The target was a bacterial phasin family protein.

Target sequence: MLQRNMEPVILHRNKIPNLPSSKEITMVVDLFSKALETPKTLPQPLVKANKLFVENMEKLLVLQMNSLKSYLDIGLNQMRAAAEITDLQSLQDFYKRQAEIAQTVQQKLMSDAKVMSEMATRFKTEMDGLTKATLEDVLPKAA

Starting antibody Fv, with heavy (HC) and light (LC) chains each numbered sequentially: VH: EVKLVESGPELKKPGETVKISCKASGFTFTDYLINWVKQAPGKGLKWMGWINTDTGKLTYADDFKGRFAFSLETSASTAYLQINNLKNEDTATYFCARQRPFAEYFDYWGQGTTLTVSS VL: DIVMTQAPATLSVTPGDRVSLSCRASQSLYYGPYWYQQKSHESPRLLLKYNILRLSGIPSRFSGSGSGSDFTLTINSVEPEDVGMYYCQNDDDGRATFGGGTKLEIK

The two are predicted to dock like this:
């Protein structure tokens, strides 16, 4: 029942990433070494997790491309509208429209953030389901 | 090599029952959903529903609630489509299609089973 | 439910032509549709996922464009082997919906 905040955050802090402890490094190396000691195929949980990760990255990239295109279209249309300013009336009309566009952009940013949050929640649910199924397969039940 | 092999063509009369099989190979059967898709002669694709090969959970499209039943034989990596009380409008090609549980598309399809229902 | 509407129903073209197949959704889509090709007497084959991502082995002459509710499959230079039916598909909460299809044929 972990709830994650999926609001976009621009990471601008002077922050040195935490380095893994020697214990954490040893655990990762031991897991990888154990996988390499078995048959020369990757363990099934790792294969499934990689496929899930790639699928979600493809979705994320397509979402970002669609969003970027939408923002660029808004900006280009405003640049073209600015080029059509020829008198006081068209100048006033242009500036009145900017408040509406700012509101539209704000609403779109909030909508995009919501979609990203829902996607992250779905990804987490999918990963949790995969982890649960894997644990049930490897844990002794009735030896 | 991923393959879905469906049972052969069927010729039936109205009121009869048919059971179409879809045998999977080249992948872990229980990792995927199996979808069924109907294509009447000269018509487009119509989604019928899916069955989760791991849990047995299933969903039918609204038009296919009632006479249609999905089932599994997991030990044989086989999914089944059963159509009861056949009608002439059931004349179609029926495809099975593979879907990852967290994807929205069908990456591999069976060759299709042609069902003809006539009196 | 989201309805997928494809147009035109039939396209008759000459090899080498650039053609565009329309797919319209009744509501805006976040990712866009999936595109399938079905040649005569064959099963469908997935061409594009999320409208713009070509599957491995799909010729580069196939491309997807559009966003929101209007999507287009473009074949930049039609070849005779491209004859067949083209379907777009969407998924709404685990329920798939296909468009009516566009038949591509050579004059």
């Amino acid at each position: 029942m972990l709830q994650r905040n999926m609001e976009p955050v621009i990471l601008h802090r002077n922050k040195i990433p935490n380095l893994p402890s020697s214990k954490e490094i040893t655990m990762v190396v031991d897991l990888f070494s154990k996988a390499l000691e078995t048959p020369k195929t990757l363990p099934q949980p790792l294969v499934k997790a990689n496929k899930l990760f790639v699928e979600n990255m493809e979705k994320l990239l397509v979402l970002q491309m669609n969003s970027l295109k939408s923002y660029l279209d808004i900006g280009l249309n405003q640049m073209r509208a600015a080029a059509e300013i020829t008198d006081l009336q068209s100048l006033q009309d242009f500036y009145k429209r900017q408040a509406e566009i700012a509101q539209t952009v704000q609403q779109k940013l909030m909508s995009d953030a919501k979609v990203m949050s829902e996607m992250a929640t779905r990804f987490k649910t999918e990963m949790d389901g995969l982890t649960k199924a894997t644990l049930e397969d490897v844990l002794p039940k009735a030896a | 090599e991923v393959k879905l092999v469906e049972s052969g063509p069927e010729l039936k009369k109205p009121g009869e029952t048919v059971k179409i099989s879809c045998k999977a190979s080249g992948f872990t059967f229980t990792d995927y959903l199996i979808n069924w898709v109907k294509q009447a002669p000269g018509k487009g694709l119509k989604w019928m529903g899916w069955i989760n090969t791991d849990t047995g959970k299933l969903t039918y499209a609204d038009d296919f609630k009632g006479r249609f039943a999905f089932s599994l034989e997991t030990s044989a990596s086989t999914a089944y489509l059963q159509i009861n009380n056949l009608k002439n409008e059931d004349t179609a090609t029926y495809f099975c299609a593979r879907q990852r549980p967290f994807a929205e598309y069908f990456d591999y399809w069976g060759q299709g089973t042609t069902l003809t229902v006539s009196s | 439910d989201i309805v997928m509407t494809q147009a035109p129903a039939t396209l008759s073209v000459t090899p080498g032509d650039r053609v565009s197949l329309s797919c319209r959704a009744s509501q805006s889509l976040y990712y866009g549709p999936y595109w399938y090709q079905q040649k005569s007497h064959e099963s469908p084959r997935l061409l594009l996922k999320y409208n713009i991502l070509r599957l491995s082995g799909i010729p580069s002459r196939f491309s997807g464009s559009g966003s929101g509710s209007d999507f287009t499959l473009t074949i930049n230079s039609v070849e005779p082997e491209d004859v067949g039916m083209y379907y777009c598909q969407n998924d709404d909460d685990g329920r798939a919906t296909f468009g009516g299809g566009t038949k591509l044929e050579i004059k």

All structures and binding outcomes reported here were computed, not measured.

## Step 1: HC D31E, HC Y105P, LC L53F

With HC D31E, HC Y105P and LC L53F, the binder was predicted to bind about as tightly as the starting design, which remained the reference (the best design so far). HC Glu31 lost the salt bridge that aspartate had made to target Lys48, and HC Pro105 lost the tyrosine's hydrogen bond to target Glu55. LC Phe53 kept contact with target Val62 but not Glu58. The pose shifted, and a new salt bridge between HC Arg100 and target Glu126 may have offset these losses.

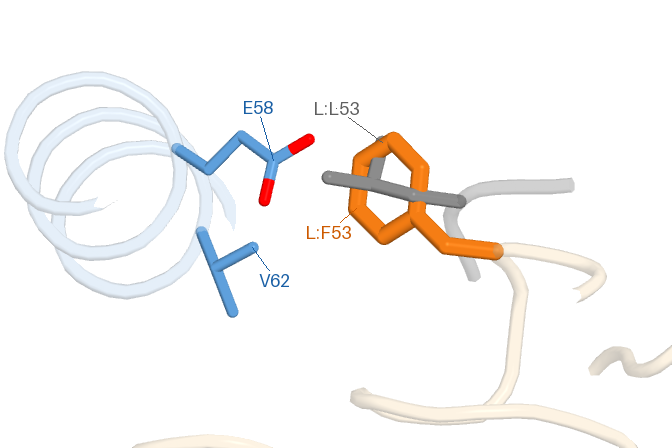
LC L53F near target Glu58 and Val62, with the old side chain in gray, the new one in orange and target residues in blue. Here and below, any dashes link polar atoms that lie close in one sampled model; only those that persist from model to model count as bonds in the text.

## Step 2: HC Y105R, LC Y30Q, LC L53K

Under HC Y105R, LC Y30Q and LC L53K, predicted affinity went down, and the reference was kept. The variant could not be placed reliably, so its contacts were unknown. In the reference, HC Tyr105 bonded to target Glu55, LC Tyr30 lay against target Leu63 and Val115, and LC Leu53 against target Glu58 and Val62. Replacing all three with flexible polar side chains plausibly sacrificed nonpolar contact.

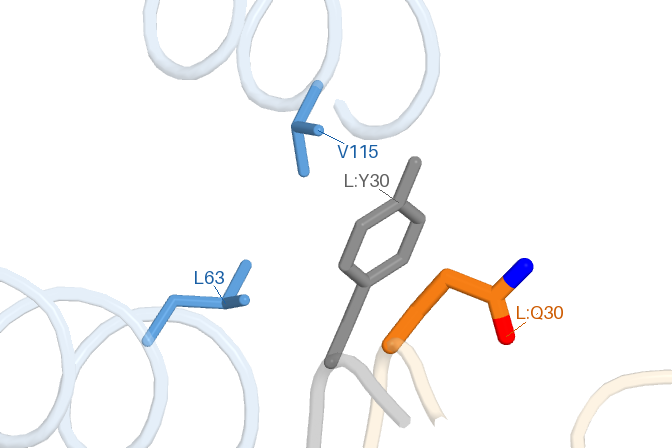
LC Y30Q near target Leu63 and Val115, with the variant laid onto the earlier pose.

## Step 3: LC Y31F

Swapping in LC Y31F gave a stronger predicted binder, which became the reference. In CDR-L1, Tyr31 had touched target Lys59 and Leu63; phenylalanine kept both and also reached Val62, Val115 and Met119. Removing the hydroxyl probably let the ring settle into this hydrophobic patch without burying a polar group. As the pose shifted, HC Arg100 paired with target Glu126, while HC Phe102 gained contact with target Arg122 and Thr125 and lost its backbone hydrogen bond to Lys59.

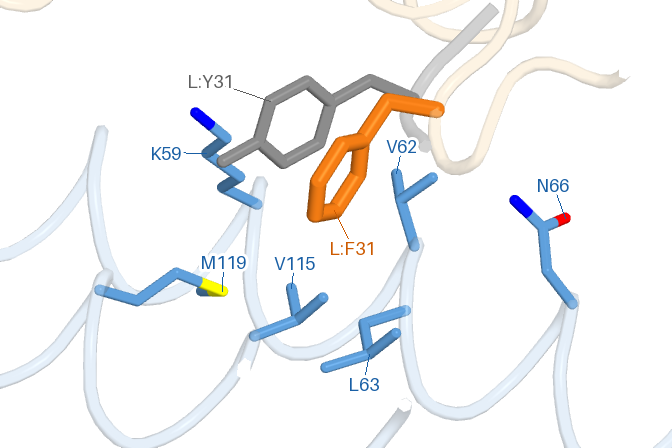
LC Y31F among target Lys59, Val62, Leu63, Val115 and Met119.

## Step 4: LC L53M

Against the target, LC L53M made for a worse predicted binder and was not retained. This CDR-L2 residue touched target Glu58 and Val62 both before and after, so local contacts did not explain the result. The cost may have come from the shift in pose, which broke the salt bridge from HC Arg100 to target Glu126 and separated HC Phe102 from target Thr125.

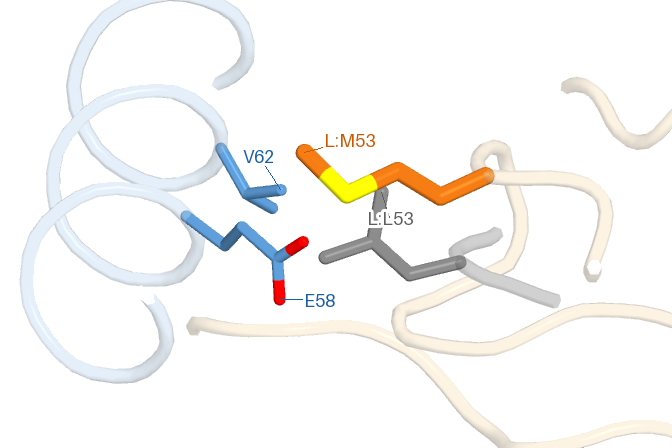
LC L53M beside target Glu58 and Val62.

## Step 5: HC E104Y

With HC E104Y, the model bound the target less tightly, and the reference stood. Glu104 in CDR-H3 had formed a salt bridge with target Lys59, which the uncharged tyrosine only grazed. The shifted pose added a hydrogen bond from HC Tyr32 to target Lys51 but lost the pairing of HC Arg100 with target Glu126. This single edit suggested that position 104 needed a negative charge.

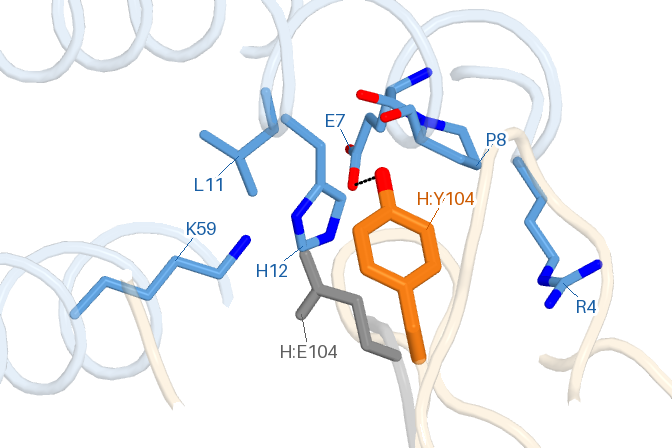
HC E104Y with target Lys59 and N-terminal residues including Glu7 and Leu11, the old binder laid onto the new pose.

## Step 6: LC F31Y, LC K49H, LC I52M

Under LC F31Y, K49H and I52M, computed affinity fell sharply, and the edits were discarded. No dependable pose emerged. The edits restored the hydroxyl at LC position 31, replaced the framework lysine that paired with target Glu58, and altered the isoleucine against target Val62 and Met65. Step 3 implicated the tyrosine, but the contributions could not be separated.

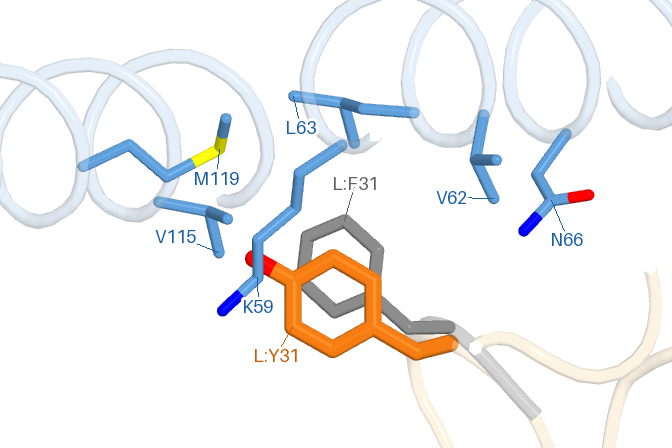
LC F31Y near target Val62, Leu63, Val115 and Met119, with the variant laid onto the earlier pose.

## Step 7: LC I52R

Swapping in LC I52R left predicted binding about level with the reference, which was kept. Ile52 in CDR-L2 had rested against target Val62 and Met65, whereas arginine merely brushed Met65 and Asn66 in a shifted pose. Tolerance of so different a side chain suggested a peripheral position.

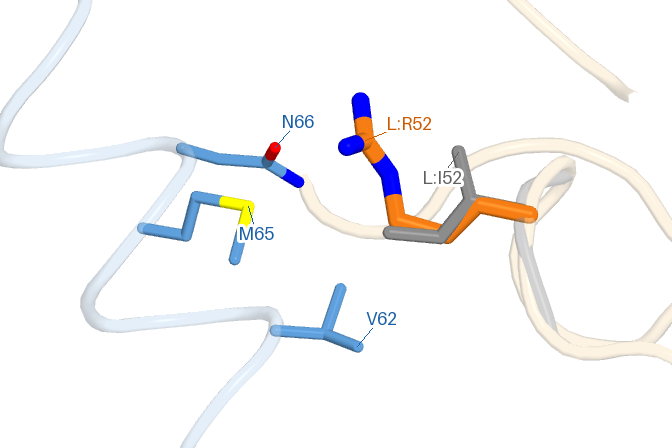
LC I52R near target Val62, Met65 and Asn66, with the old binder laid onto the new pose.

## Step 8: HC D31N, HC Y105F, LC Y30F

Against the target, HC D31N, HC Y105F and LC Y30F made for a poorer binder in the prediction and were dropped. HC Asn31 lost the salt bridge to target Lys48, and HC Phe105 lost an already marginal contact with target Glu55. LC Phe30 still met target Leu63 and Val115 but could not hydrogen-bond to Ser111, and LC Phe31 lost contact with target Val62. The missing polar bonds were a likely cause: unlike the hydroxyl at LC position 31, the one at position 30 had had a partner.

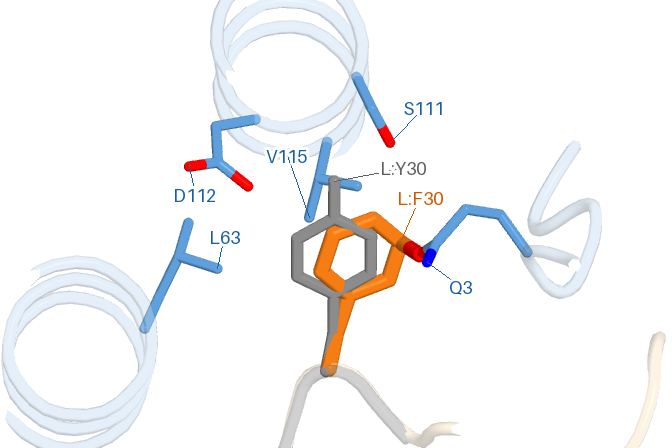
LC Y30F near target Leu63, Ser111, Asp112 and Val115, with the old binder laid onto the new pose.

## Step 9: HC P101S, LC Y30W, LC Y50Q

With HC P101S, LC Y30W and LC Y50Q, the binder was expected to bind far less tightly, leaving the reference unchanged. Its placement was too uncertain to assign contacts. HC Pro101 had only skimmed target Glu126 but may have stiffened CDR-H3. Tryptophan may not have fitted where LC Tyr30 bonded to target Ser111, and glutamine lacked the ring that LC Tyr50 laid against target Lys59 and Val62.

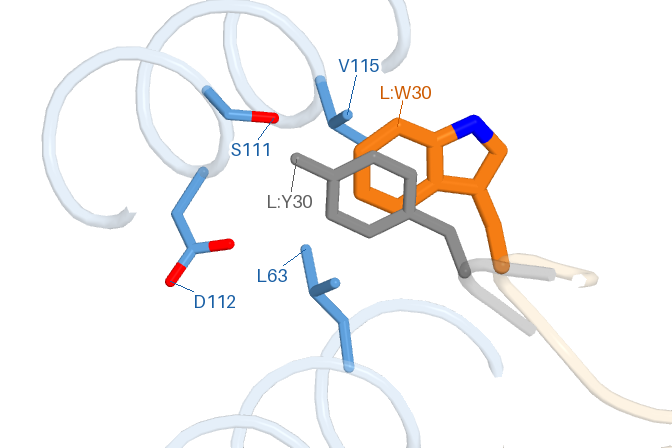
LC Y30W near target Leu63, Ser111, Asp112 and Val115.

## Step 10: HC Y105K, LC Y50I, LC L53R

Under HC Y105K, LC Y50I and LC L53R, predicted affinity dropped steeply, and none was carried forward. The pose was again unresolved. HC Tyr105 had made little contact with target Glu55, but LC Tyr50 and Leu53 had both covered target Val62. Losing the ring at LC position 50 and adding positive charge near target Lys59 could each have contributed, despite the nearby target glutamates.

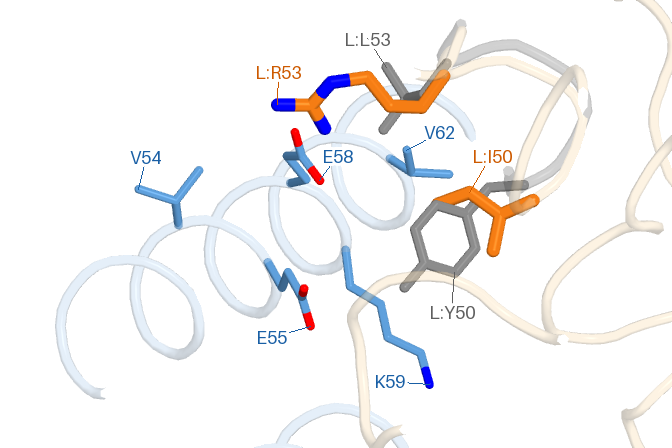
LC Y50I and L53R near target Glu55, Glu58, Lys59 and Val62, with the variant laid onto the earlier pose.

## Step 11: HC A103L, LC I52Y, LC L53M

Swapping in HC A103L, LC I52Y and LC L53M produced a stronger modelled binder and a new reference. HC Ala103 had made no stable contact, whereas leucine reached target Glu55 and Lys59, presumably along their aliphatic portions. LC Tyr52 only lightly touched target Val62 and Met65, and LC Met53 was similarly loose against Val62. The pose shifted, giving HC Pro101 a backbone hydrogen bond to target Arg122 and moving HC Arg100 from target Glu126 toward the like-charged Lys51. Since L53M alone had been unfavorable, Leu103 was a plausible source of the gain, though it was not tested separately.

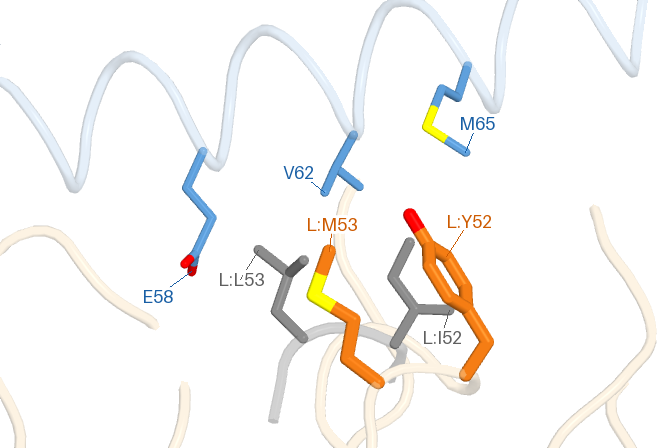
LC I52Y and L53M near target Glu58, Val62 and Met65.

## Step 12: HC F102L, LC F31Y, LC Y50W

Against the target, HC F102L, LC F31Y and LC Y50W made for a much worse predicted binder, and the reference was retained. No credible pose was obtained. HC Phe102 had sat among target Leu52, Glu55, Asn56, Lys59, Met119, Arg122 and Phe123. LC Phe31 had occupied the hydrophobic patch, and LC Tyr50 had hydrogen-bonded to target Glu58. All three sites were disturbed together, and only the return to LC Tyr31 had independent evidence against it.

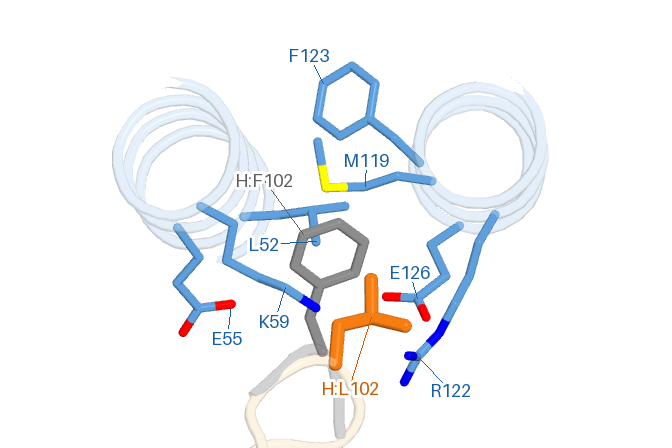
HC F102L near target Leu52, Met119, Arg122 and Phe123, with the variant laid onto the earlier pose.

## Step 13: HC R100E, HC L103A, LC F31Y

With HC R100E, HC L103A and LC F31Y, the binder was computed to bind less tightly, and the edits were rejected. HC Glu100 turned an apparent repulsion with target Lys51 into a salt bridge but gave up the one to Glu55. HC Ala103 no longer reached target Lys59, while LC Tyr31 touched Lys59 alone. In the shifted pose, HC Phe102 also left target Asn56, Lys59 and Arg122. The lost packing probably outweighed the new charge pair.

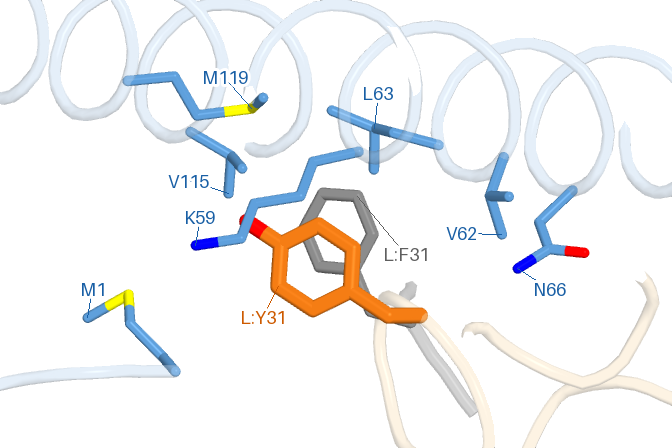
LC F31Y near target Lys59, Val62, Leu63, Val115 and Met119.

## Step 14: HC D54N, HC F102S, HC E104D

Under HC D54N, F102S and E104D, predicted affinity went up, and the variant became the reference. HC position 54, in CDR-H2, made no lasting contact in either form. HC Ser102 gave up most of the phenylalanine's packing but hydrogen-bonded to target Asn56 and Glu126, keeping the backbone bond to Lys59. HC Asp104 formed salt bridges with both target Lys59 and Arg122, where glutamate had engaged only Lys59. HC Arg100 left target Lys51 and paired with Glu126 again, and HC Thr28 bonded to target Lys48. This polar network seemed to more than repay the lost ring, although no edit was isolated.

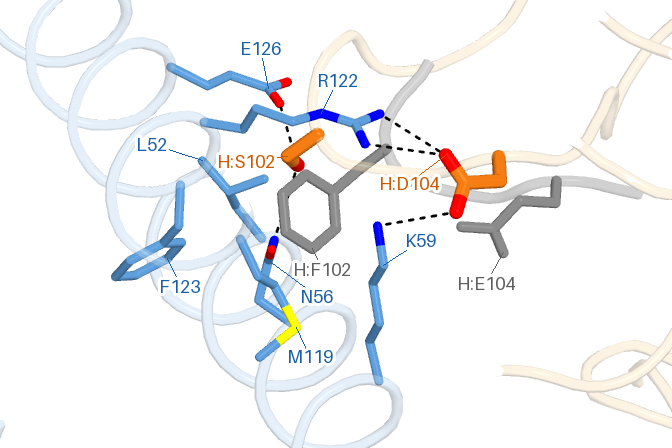
HC F102S and E104D near target Asn56, Lys59, Arg122 and Glu126.

## Final design and interface preferences

The step 14 design was the best overall, with far stronger predicted binding than the start and moderate confidence in its interface. It carried HC D54N, F102S, A103L and E104D, and LC Y31F, I52Y and L53M.

Final sequence: VH: EVKLVESGPELKKPGETVKISCKASGFTFTDYLINWVKQAPGKGLKWMGWINTNTGKLTYADDFKGRFAFSLETSASTAYLQINNLKNEDTATYFCARQRPSLDYFDYWGQGTTLTVSS VL: DIVMTQAPATLSVTPGDRVSLSCRASQSLYFGPYWYQQKSHESPRLLLKYNYMRLSGIPSRFSGSGSGSDFTLTINSVEPEDVGMYYCQNDDDGRATFGGGTKLEIK

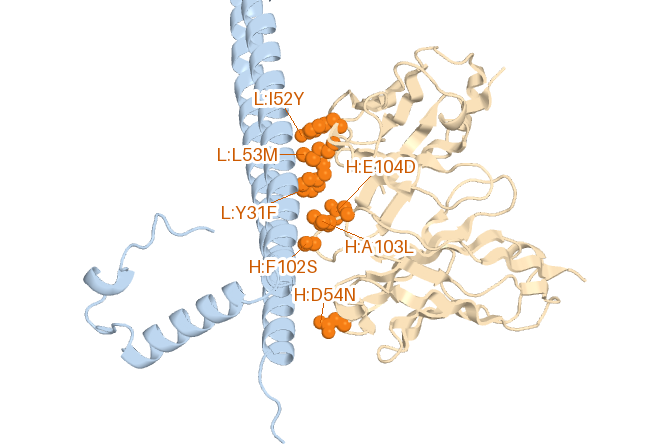
The final complex, with the target in pale blue, the binder in pale orange and side chains that differ from the start as orange spheres.

The predictions favored a hydrophobic CDR-L1 anchor beside a polar CDR-H3 on the target's helices. The clearest preferences, each supported by a single edit, were phenylalanine at LC position 31, against target Leu63, Val115 and Met119, and an acidic residue at HC position 104, facing target Lys59. With less direct support, they favored HC Ser102 bonding to target Asn56 and Glu126, HC Leu103 against target Glu55, and HC Arg100 paired with target Glu126. The best design also preserved LC Tyr30 at target Ser111 and Asp112, LC Tyr50 over target Lys59 and Val62, and salt bridges from HC Asp31 to target Lys48 and LC Lys49 to target Glu58. LC position 52 appeared permissive, and the effect of LC Met53 may have depended on accompanying edits.

The predictions argued against a hydroxyl on the ring at LC position 31 and against losing the charge at HC position 104. Replacing LC Tyr30 or Tyr50, or placing basic residues at HC position 105 and LC position 53, was also disfavored, though only ever in combination with other edits.